Client: What surface does this minibinder cover on its target, a bacterial peptidase C39 domain-containing protein?

The target sequence is: MPCRLAGLFALFFSLAFQGVATGAPGIWLDVPFVKQERNACGAASISMVMQYWNKDKSLLLSAGADPRVIQQALYSKEAKGIFASSMERYFQEAGFRTFVFQGEWMDLKHHLLLGRPLIVCLKGSRRNDPRHYVVVTGLDWQQDLVLVNDPAQRKLLRLERADFEKSWNAAGQWTLLALPKQDE

The starting binder, 72 residues long, is: MTKIEKAIIESVKEYGFDVPESELLEMAKKVLKDGEKKIKRLLEEEDYEEEVLEDYYYAFAMQVSNYVAANQ

The predicted pose of the binder on its target:
């Protein structure tokens, strides 16, 4: 595999031993961007994560990462989108391990430093505001920013940490980590 | 040194690294080579937003900073 992003991961481990002002200001993972179709933020988010990992494998999984295929397979009128459990199953059937948890800032930092983008759910403050999936691709801990690919807006959207956490908390801090299986 | 390279290096220097500018330039060139196609595609759009271009410069500077931190 020509892309050894494990080397990038190793670079951030060296940084973790610094307790001085000379450390890296943040982390950004270049996750491919997928613009969503109407009501398709879940499918686009799954697609972005699968494409990110597929770059390292050079595999023939491009059809399973197609956001239109994902939307067709998983869209539910009841959910007005894709159920979280359906996202997990789709990743698992595609050869990923999945972890769903209530995330915190340090969880984002930990996994991003390991080269792992995350899917999170954001929601407005009103009770009936719709849930929206985005991919967390980075953090800037000097400026307290969260870097996301927002399939409804654009790649590399820089969100203030406080605003991000408010929307994330409103959605229960829901966080999904999908990692390729080694033996598959 | 191009305007883009200068902007990236200036941003990296604001993080306080003690690294020769020639080394920062070498790393900036590597990062820009990987991102060159994306920037070229953006610049060819008639209505591209400068904010999006500046976001790419921001991300590239962060990547250069990560390389610098790893090599110290």
């Amino acid at each position: 595999m020509p892309c050894r992003l494990a080397g990038l991961f190793a670079l951030f481990f060296s940084l973790a031993f610094q307790g001085v002002a000379t450390g890296a200001p943040g982390i950004w993972l270049d996750v491919p961007f997928v613009k969503q179709e109407r009501n398709a933020c879940g499918a686009a988010s799954i697609s972005m994560v699968m494409q990110y990992w597929n770059k390292d494998k050079s595999l023939l999984l491009s059809a399973g990462a197609d956001p239109r295929v994902i939307q067709q397979a998983l869209y539910s009128k009841e959910a007005k989108g894709i159920f979280a459990s359906s996202m997990e199953r789709y990743f698992q059937e595609a050869g990923f391990r999945t972890f769903v948890f209530q995330g915190e800032w340090m969880d984002l930092k930990h996994h991003l430093l390991l080269g792992r983008p995350l899917i999170v759910c954001l929601k407005g403050s009103r009770r009936n505001d719709p849930r929206h999936y985005v991919v967390v691709t980075g953090l800037d801990w000097q400026q307290d920013l969260v870097l996301v690919n927002d399939p409804a807006q654009r790649k590399l959207l820089r969100l203030e940490r406080a605003d991000f956490e408010k929307s994330w908390n409103a959605a229960g801090q829901w966080t999904l980590l999908a990692l390729p299986k080694q033996d598959e | 040194m191009t305007k883009i390279e200068k902007a990236i290096i200036e941003s990296v220097k604001e993080y306080g690294f003690d690294v020769p500018e020639s080394e920062l330039l070498e790393m900036a060139k590597k990062v820009l080579k990987d991102g060159e196609k994306k920037i070229k595609r953006l610049l060819e759009e008639e209505d591209y937003e400068e904010e999006v271009l500046e976001d790419y410069y921001y991300a590239f500077a962060m990547q250069v900073s990560n390389y610098v931190a790893a090599n110290q």

Consultant: It covers a patch of strands and loops where the target's Pro25, Trp28, Leu147 and Leu156 offer nonpolar surface among the charged Asp30, Asp140, Arg154, Lys155 and Arg158. The binder's third helix makes most of the contacts, helped by its Tyr15 and Lys38. All structures and outcomes here come from computation, not measurement. Each variant is made from, and compared with, the incumbent, meaning the best design so far.

Client: What happens with binder Phe17 to Leu, in a loop?

Consultant: The swap is predicted to be neutral, so the starting design stays. Phe17 only grazes target Gly23, which may leave little to lose with a smaller side chain. The variant cannot be placed reliably on the target.

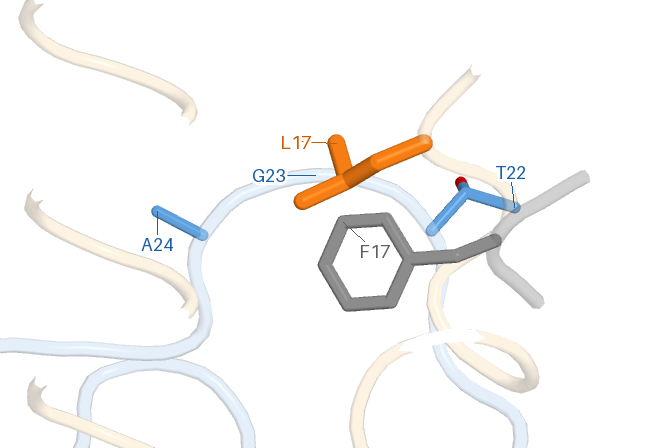
Phe17 to Leu near target Thr22, Gly23 and Ala24, with the old side chain gray, the new one orange and target residues blue. Each close-up shows one of several predicted models, with close polar atoms joined by dashes; the text counts only contacts that most of the models share.

Client: And Gln63 to Ser with Ser65 to Glu, in the third helix?

Consultant: That pair ranks worse. In the incumbent, Gln63 rests on target Trp28 and Ser65 on target Pro25. Shortening one could uncover the tryptophan, while the other brings a charge beside proline. With no dependable pose, either could be responsible.

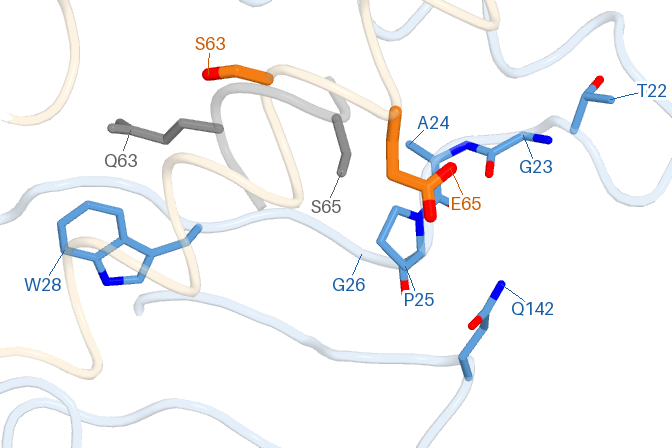
Gln63 to Ser and Ser65 to Glu, overlaid on the earlier pose, near target Pro25 and Trp28.

Client: What about Phe17 to Trp with Val52 to Ile?

Consultant: Predicted binding is about the same. Both positions are peripheral: Phe17 brushes target Gly23, and Val52, in the third helix, brushes target Arg154. Extra nonpolar bulk brings no evident gain, and its placement is uncertain.

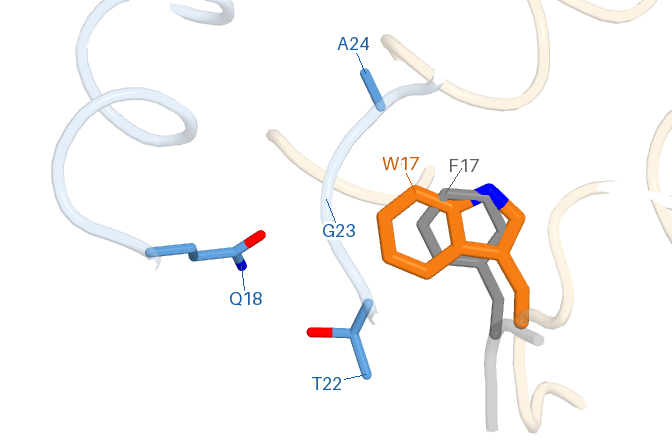
Phe17 to Trp, overlaid on the earlier pose, near target Gln18, Gly23 and Ala24.

Client: How does Glu51 to Leu fare, early in the third helix?

Consultant: It ranks level with the incumbent. Glu51 forms a salt bridge with target Arg154, whereas leucine finds no lasting contact and the binder shifts. That bridge seems dispensable in this design.

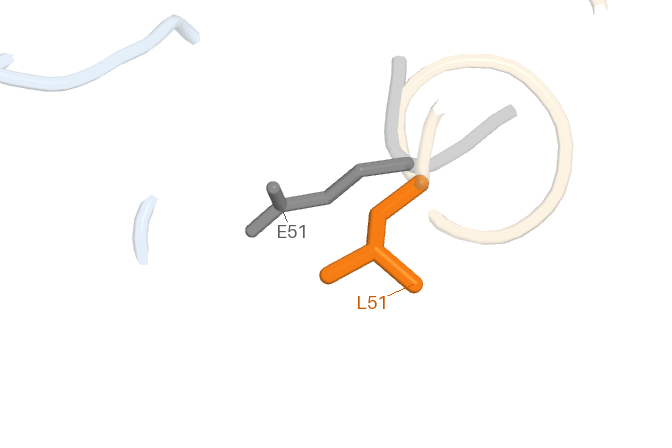
Glu51 to Leu, with the old binder overlaid on the new pose and no target residue close enough to draw.

Client: One turn along, what does Asp55 to Gln do?

Consultant: It is predicted to be neutral. Asp55 makes salt bridges with target Arg154 and Arg158 and lies against Leu156. Uncharged glutamine gives up the bridges but touches Leu156 and Arg158 and hydrogen-bonds to the latter, which may compensate.

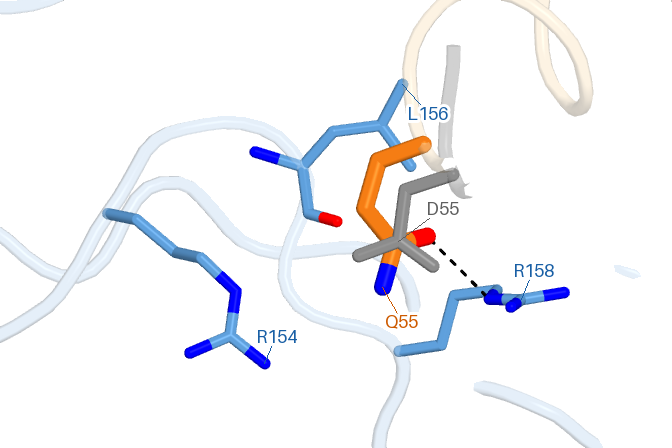
Asp55 to Gln beside target Arg154, Leu156 and Arg158.

Client: And Asp55 to Glu, together with Phe17 to Leu?

Consultant: This variant is predicted to bind worse. Its pose is unresolved, so the fate of the bridges to the target's arginines is unknown. Since Leu17 alone is neutral, suspicion falls on glutamate, whose extra carbon may misplace the charge.

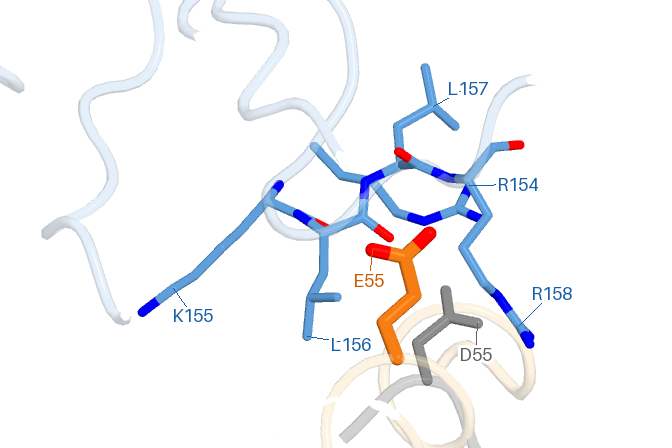
Asp55 to Glu, overlaid on the earlier pose, near target Arg154, Leu156 and Arg158.

Client: Suppose Phe17 to Leu comes with Ala59 to Phe, in the third helix?

Consultant: The combination ranks worse. Ala59 sets its methyl group against target Trp28, and a phenyl ring may be too big for that space. This is an inference from Leu17 being neutral alone, as the new contacts are uncertain.

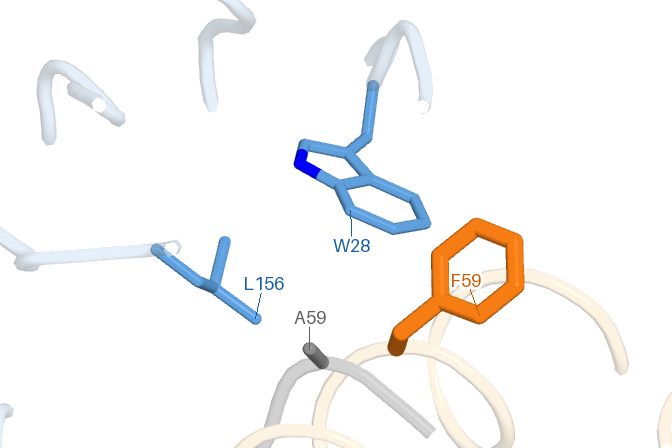
Ala59 to Phe beside target Trp28 and Leu156.

Client: What of Gly16 to Ala, in the loop, with Glu51 to Ala?

Consultant: Together they are predicted to be deleterious. Gly16 has no stable target contact, and Glu51's bridge to target Arg154 appears expendable given the leucine variant. The loop may need glycine's backbone freedom, but no trustworthy pose supports that idea.

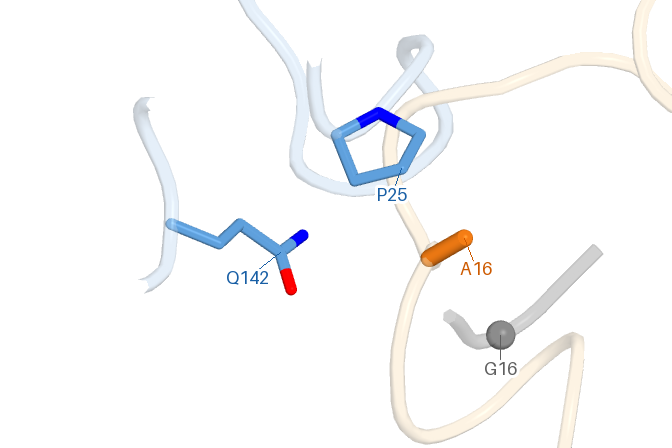
Gly16 to Ala, overlaid on the earlier pose, near target Pro25 and Gln142.

Client: How about Ala70 to Val, near the binder's C terminus?

Consultant: The ranking is essentially unchanged. Ala70 makes no persistent contact with the target, so a little more bulk plausibly matters little. Where the valine sits is unclear.

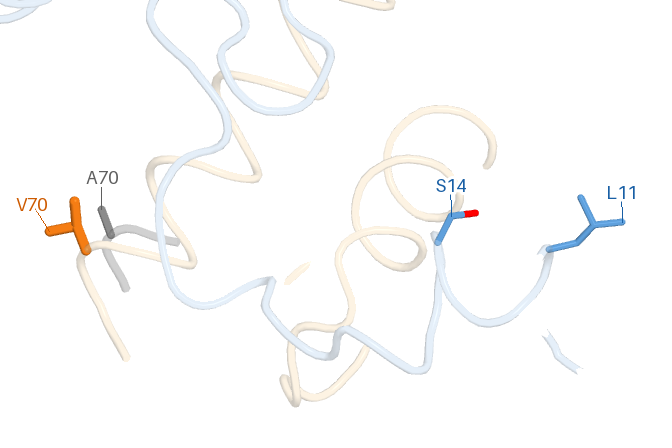
Ala70 to Val near target Leu11 and Ser14.

Client: What follows from Tyr56 to Arg with Tyr58 to His, both in the third helix?

Consultant: The variant is predicted to bind worse. Tyr56 leans on target Lys155, while Tyr58 hydrogen-bonds to target Asp140 and lies against Leu147 and Arg158. Arginine could be repelled by the lysine, and histidine offers a smaller ring. The pose is unreliable, and the two effects cannot be separated.

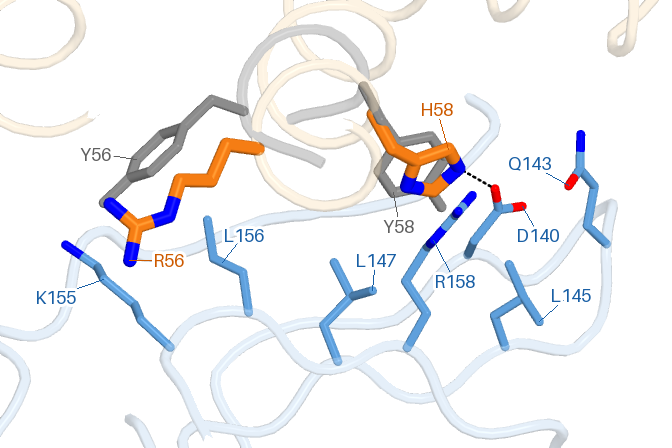
Tyr56 to Arg and Tyr58 to His near target Asp140, Leu147, Lys155 and Arg158.

Client: And Glu51 to Pro with Tyr58 to Val?

Consultant: It ranks worse, leaving the starting design as the incumbent. Valine cannot reproduce tyrosine's hydrogen bond to target Asp140, and proline removes the charge facing target Arg154 while constraining the backbone. Either might hurt, though the variant has no firm pose to inspect.

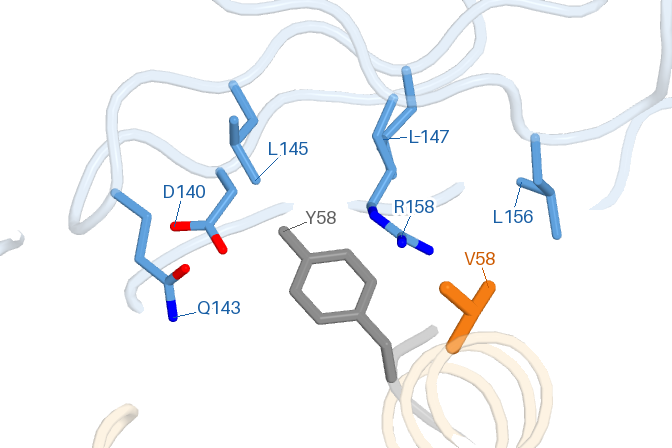
Tyr58 to Val near target Asp140, Leu147 and Arg158.

Client: What does Asp55 to Ser do?

Consultant: It is predicted to bind far better and becomes the incumbent. The salt bridges from this position to target Arg154 and Arg158 disappear. Serine stays against target Leu156 and now hydrogen-bonds to its backbone, and the pose shifts. A short hydroxyl side chain probably lets the helix settle against that strand in a way aspartate, glutamine and glutamate do not.

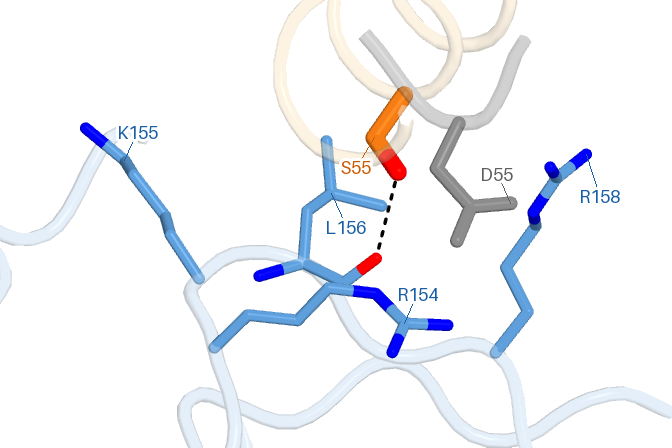
Asp55 to Ser beside target Arg154, Lys155, Leu156 and Arg158.

Client: With Ser55 in place, what about Tyr58 to His plus Ala59 to Val?

Consultant: This ranks far better, and both swaps carry forward. His58 gives up tyrosine's packing against target Leu147 and Leu156, but keeps the hydrogen bond to Asp140 and adds one to Arg158. Val59 retains target Trp28 and also reaches Leu156. Elsewhere, binder Ser55 gains a hydrogen bond to target Arg158 and binder Tyr56 meets Leu156, while binder Tyr15 loses its hydrogen bond to target Gln143.

Histidine seems to suit the charged residues while valine fills nonpolar space. Neither earns the credit alone, and the poorer variant pairing His58 with Arg56 suggests that context matters.

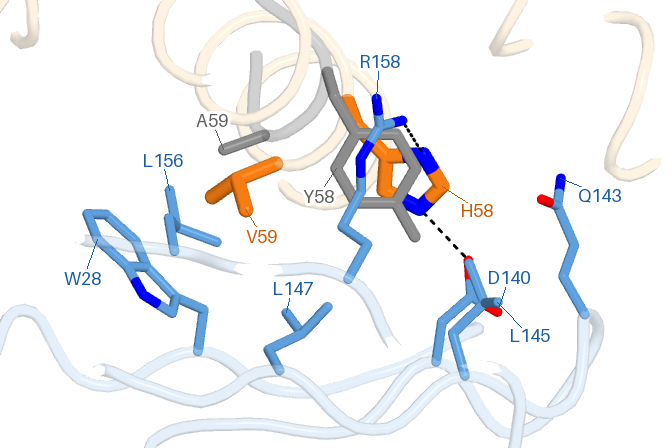
Tyr58 to His and Ala59 to Val among target Trp28, Asp140, Leu156 and Arg158.

Client: How does Glu14 to Gly, in the first helix, do with Val52 to Thr?

Consultant: The pair is predicted to be beneficial and joins the incumbent. Glu14 has no regular partner, whereas Gly14 lightly touches the target's Phe17 and Gln142. Val52 by now packs against target Arg154, and threonine only skims Arg154 and Lys155. These faint contacts do not explain the gain.

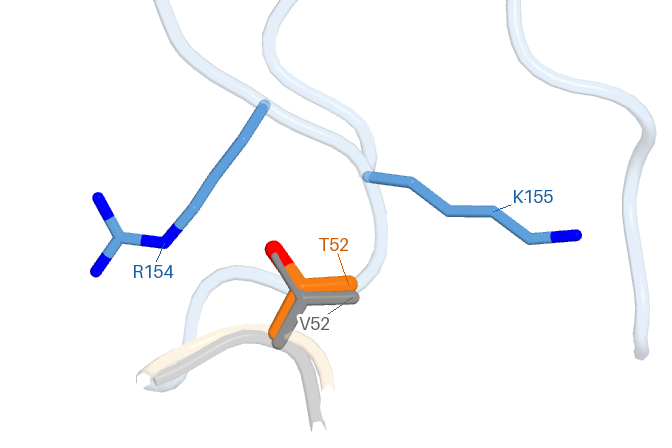
Val52 to Thr near target Arg154 and Lys155, with the old binder overlaid on the new pose.

Client: What about Lys38 to Ile, in the second helix?

Consultant: That swap is predicted to be deleterious. Lys38 lies against target Asp30 and forms a salt bridge with it, while isoleucine hardly reaches it. Binder Glu49 also loses its packing against target Arg154. The likeliest cost is leaving Asp30 without its positive partner.

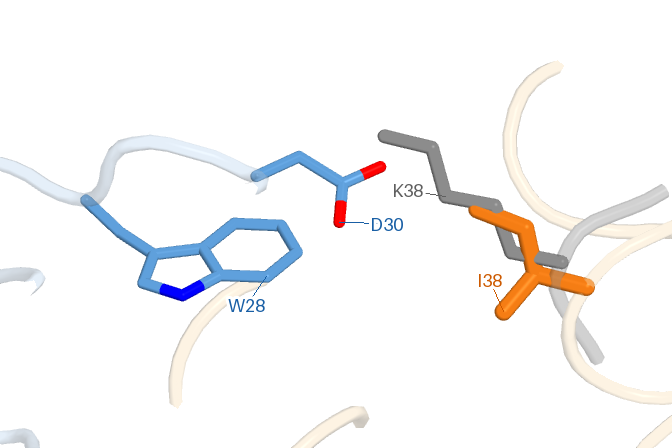
Lys38 to Ile near target Trp28 and Asp30.

Client: And Phe17 to Leu with Glu54 to Ser, in the third helix?

Consultant: The variant ranks worse. In this incumbent, binder Phe17 rests on target Pro25, a contact leucine loses. Ser54 hydrogen-bonds to target Arg158, which Glu54 only grazes. Binder Glu51 moves its salt bridge from target Arg154 to Arg158, and binder Met62 picks up Pro25. The phenyl ring may matter more now than in the starting pose, but the rearrangement around Ser54 could also be the cause.

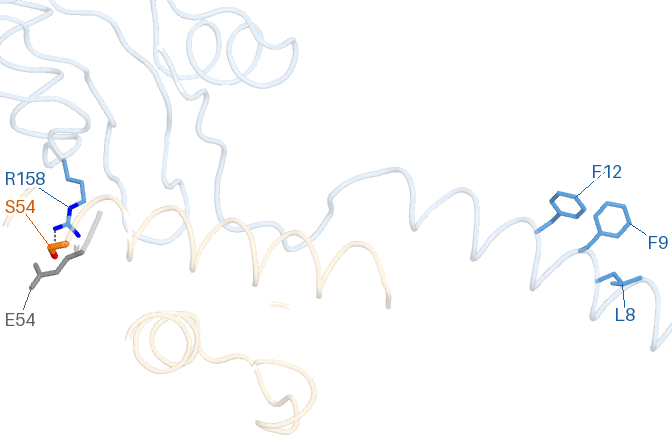
Glu54 to Ser near target Arg158, Leu8, Phe9 and Phe12.

Client: What happens with Lys38 to Arg and Ser55 to Leu?

Consultant: They are predicted to make binding far worse. Arg38 preserves the salt bridge to target Asp30. Leu55 still touches target Leu156 and Arg158 but loses serine's hydrogen bonds to both. Packing also lapses between binder Glu49 and Glu51 and target Arg154, and between binder Met62 and target Ile27. Bulky, nonpolar leucine is the likelier cause, although it is not isolated here.

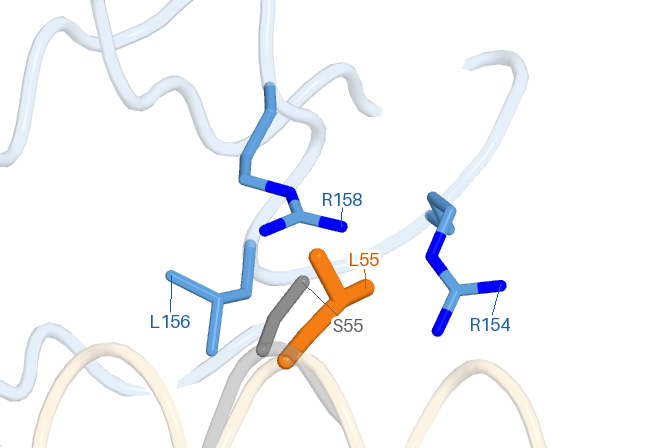
Ser55 to Leu beside target Arg154, Leu156 and Arg158.

Client: And Ser11 to Glu, in the first helix, with Glu51 to Tyr?

Consultant: This ranks far worse. Ser11 has no consistent target contact, while Glu51 forms a salt bridge with target Arg154 that tyrosine cannot make. Losing that bridge is neutral in the starting design, so tyrosine's bulk, the new charge at position 11 or the incumbent's shifted pose may be involved. Without a credible pose for the variant, the cause stays open.

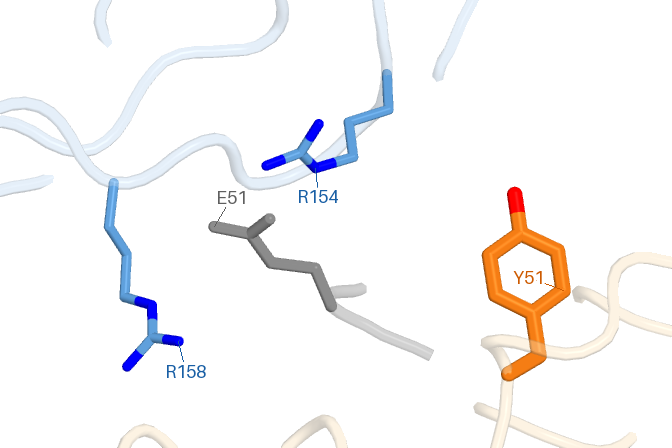
Glu51 to Tyr, overlaid on the earlier pose, near target Arg154 and Arg158.

Client: Which design comes out best overall?

Consultant: The one carrying Glu14 to Gly, Val52 to Thr, Asp55 to Ser, Tyr58 to His and Ala59 to Val. It is predicted to bind far better than the start, and its interface is modelled with confidence.

Its sequence is: MTKIEKAIIESVKGYGFDVPESELLEMAKKVLKDGEKKIKRLLEEEDYEEETLESYYHVFAMQVSNYVAANQ

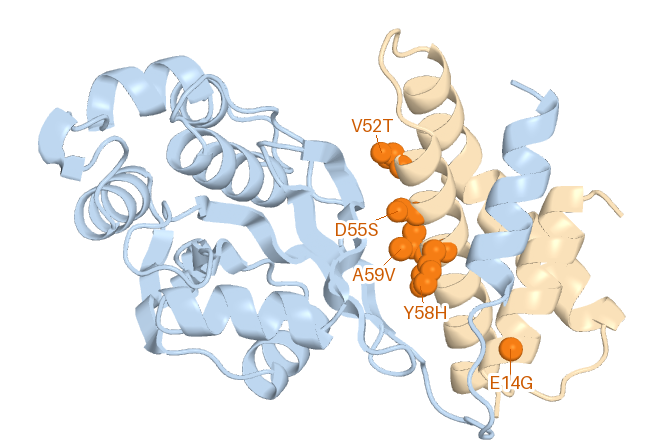
The whole final complex, with the target pale blue, the binder pale orange and side chains that differ from the start as orange spheres.

Client: So what does this target want from a binder?

Consultant: The predictions favor a helix with compact side chains facing the strand that holds target Leu156 and Arg158. The clearest case is binder position 55, where small, polar serine bonds to the target's backbone. Histidine at 58 and valine at 59 are favored as a pair, one hydrogen-bonding to target Asp140 and Arg158, the other covering Trp28 and Leu156.

Larger side chains surround them in the final model. Binder Tyr56 lies on target Trp28 and Leu156, binder Met62 on target Ile27 and Leu147, and binder Tyr15 and Phe17 on target Pro25, though no variant probes Tyr15 or Met62. A positive charge at binder position 38 is favored opposite target Asp30. Binder Glu49 and Glu51 pair with target Arg154, with less evidence that they are needed.

The predictions argue against a nonpolar residue at 38. Less directly, since these come in paired swaps, they disfavor leucine or glutamate at 55, phenylalanine at 59, arginine at 56 and valine at 58. A nearby target arginine does not always call for an acid: at position 55, the predictions prefer a close backbone hydrogen bond to salt bridges.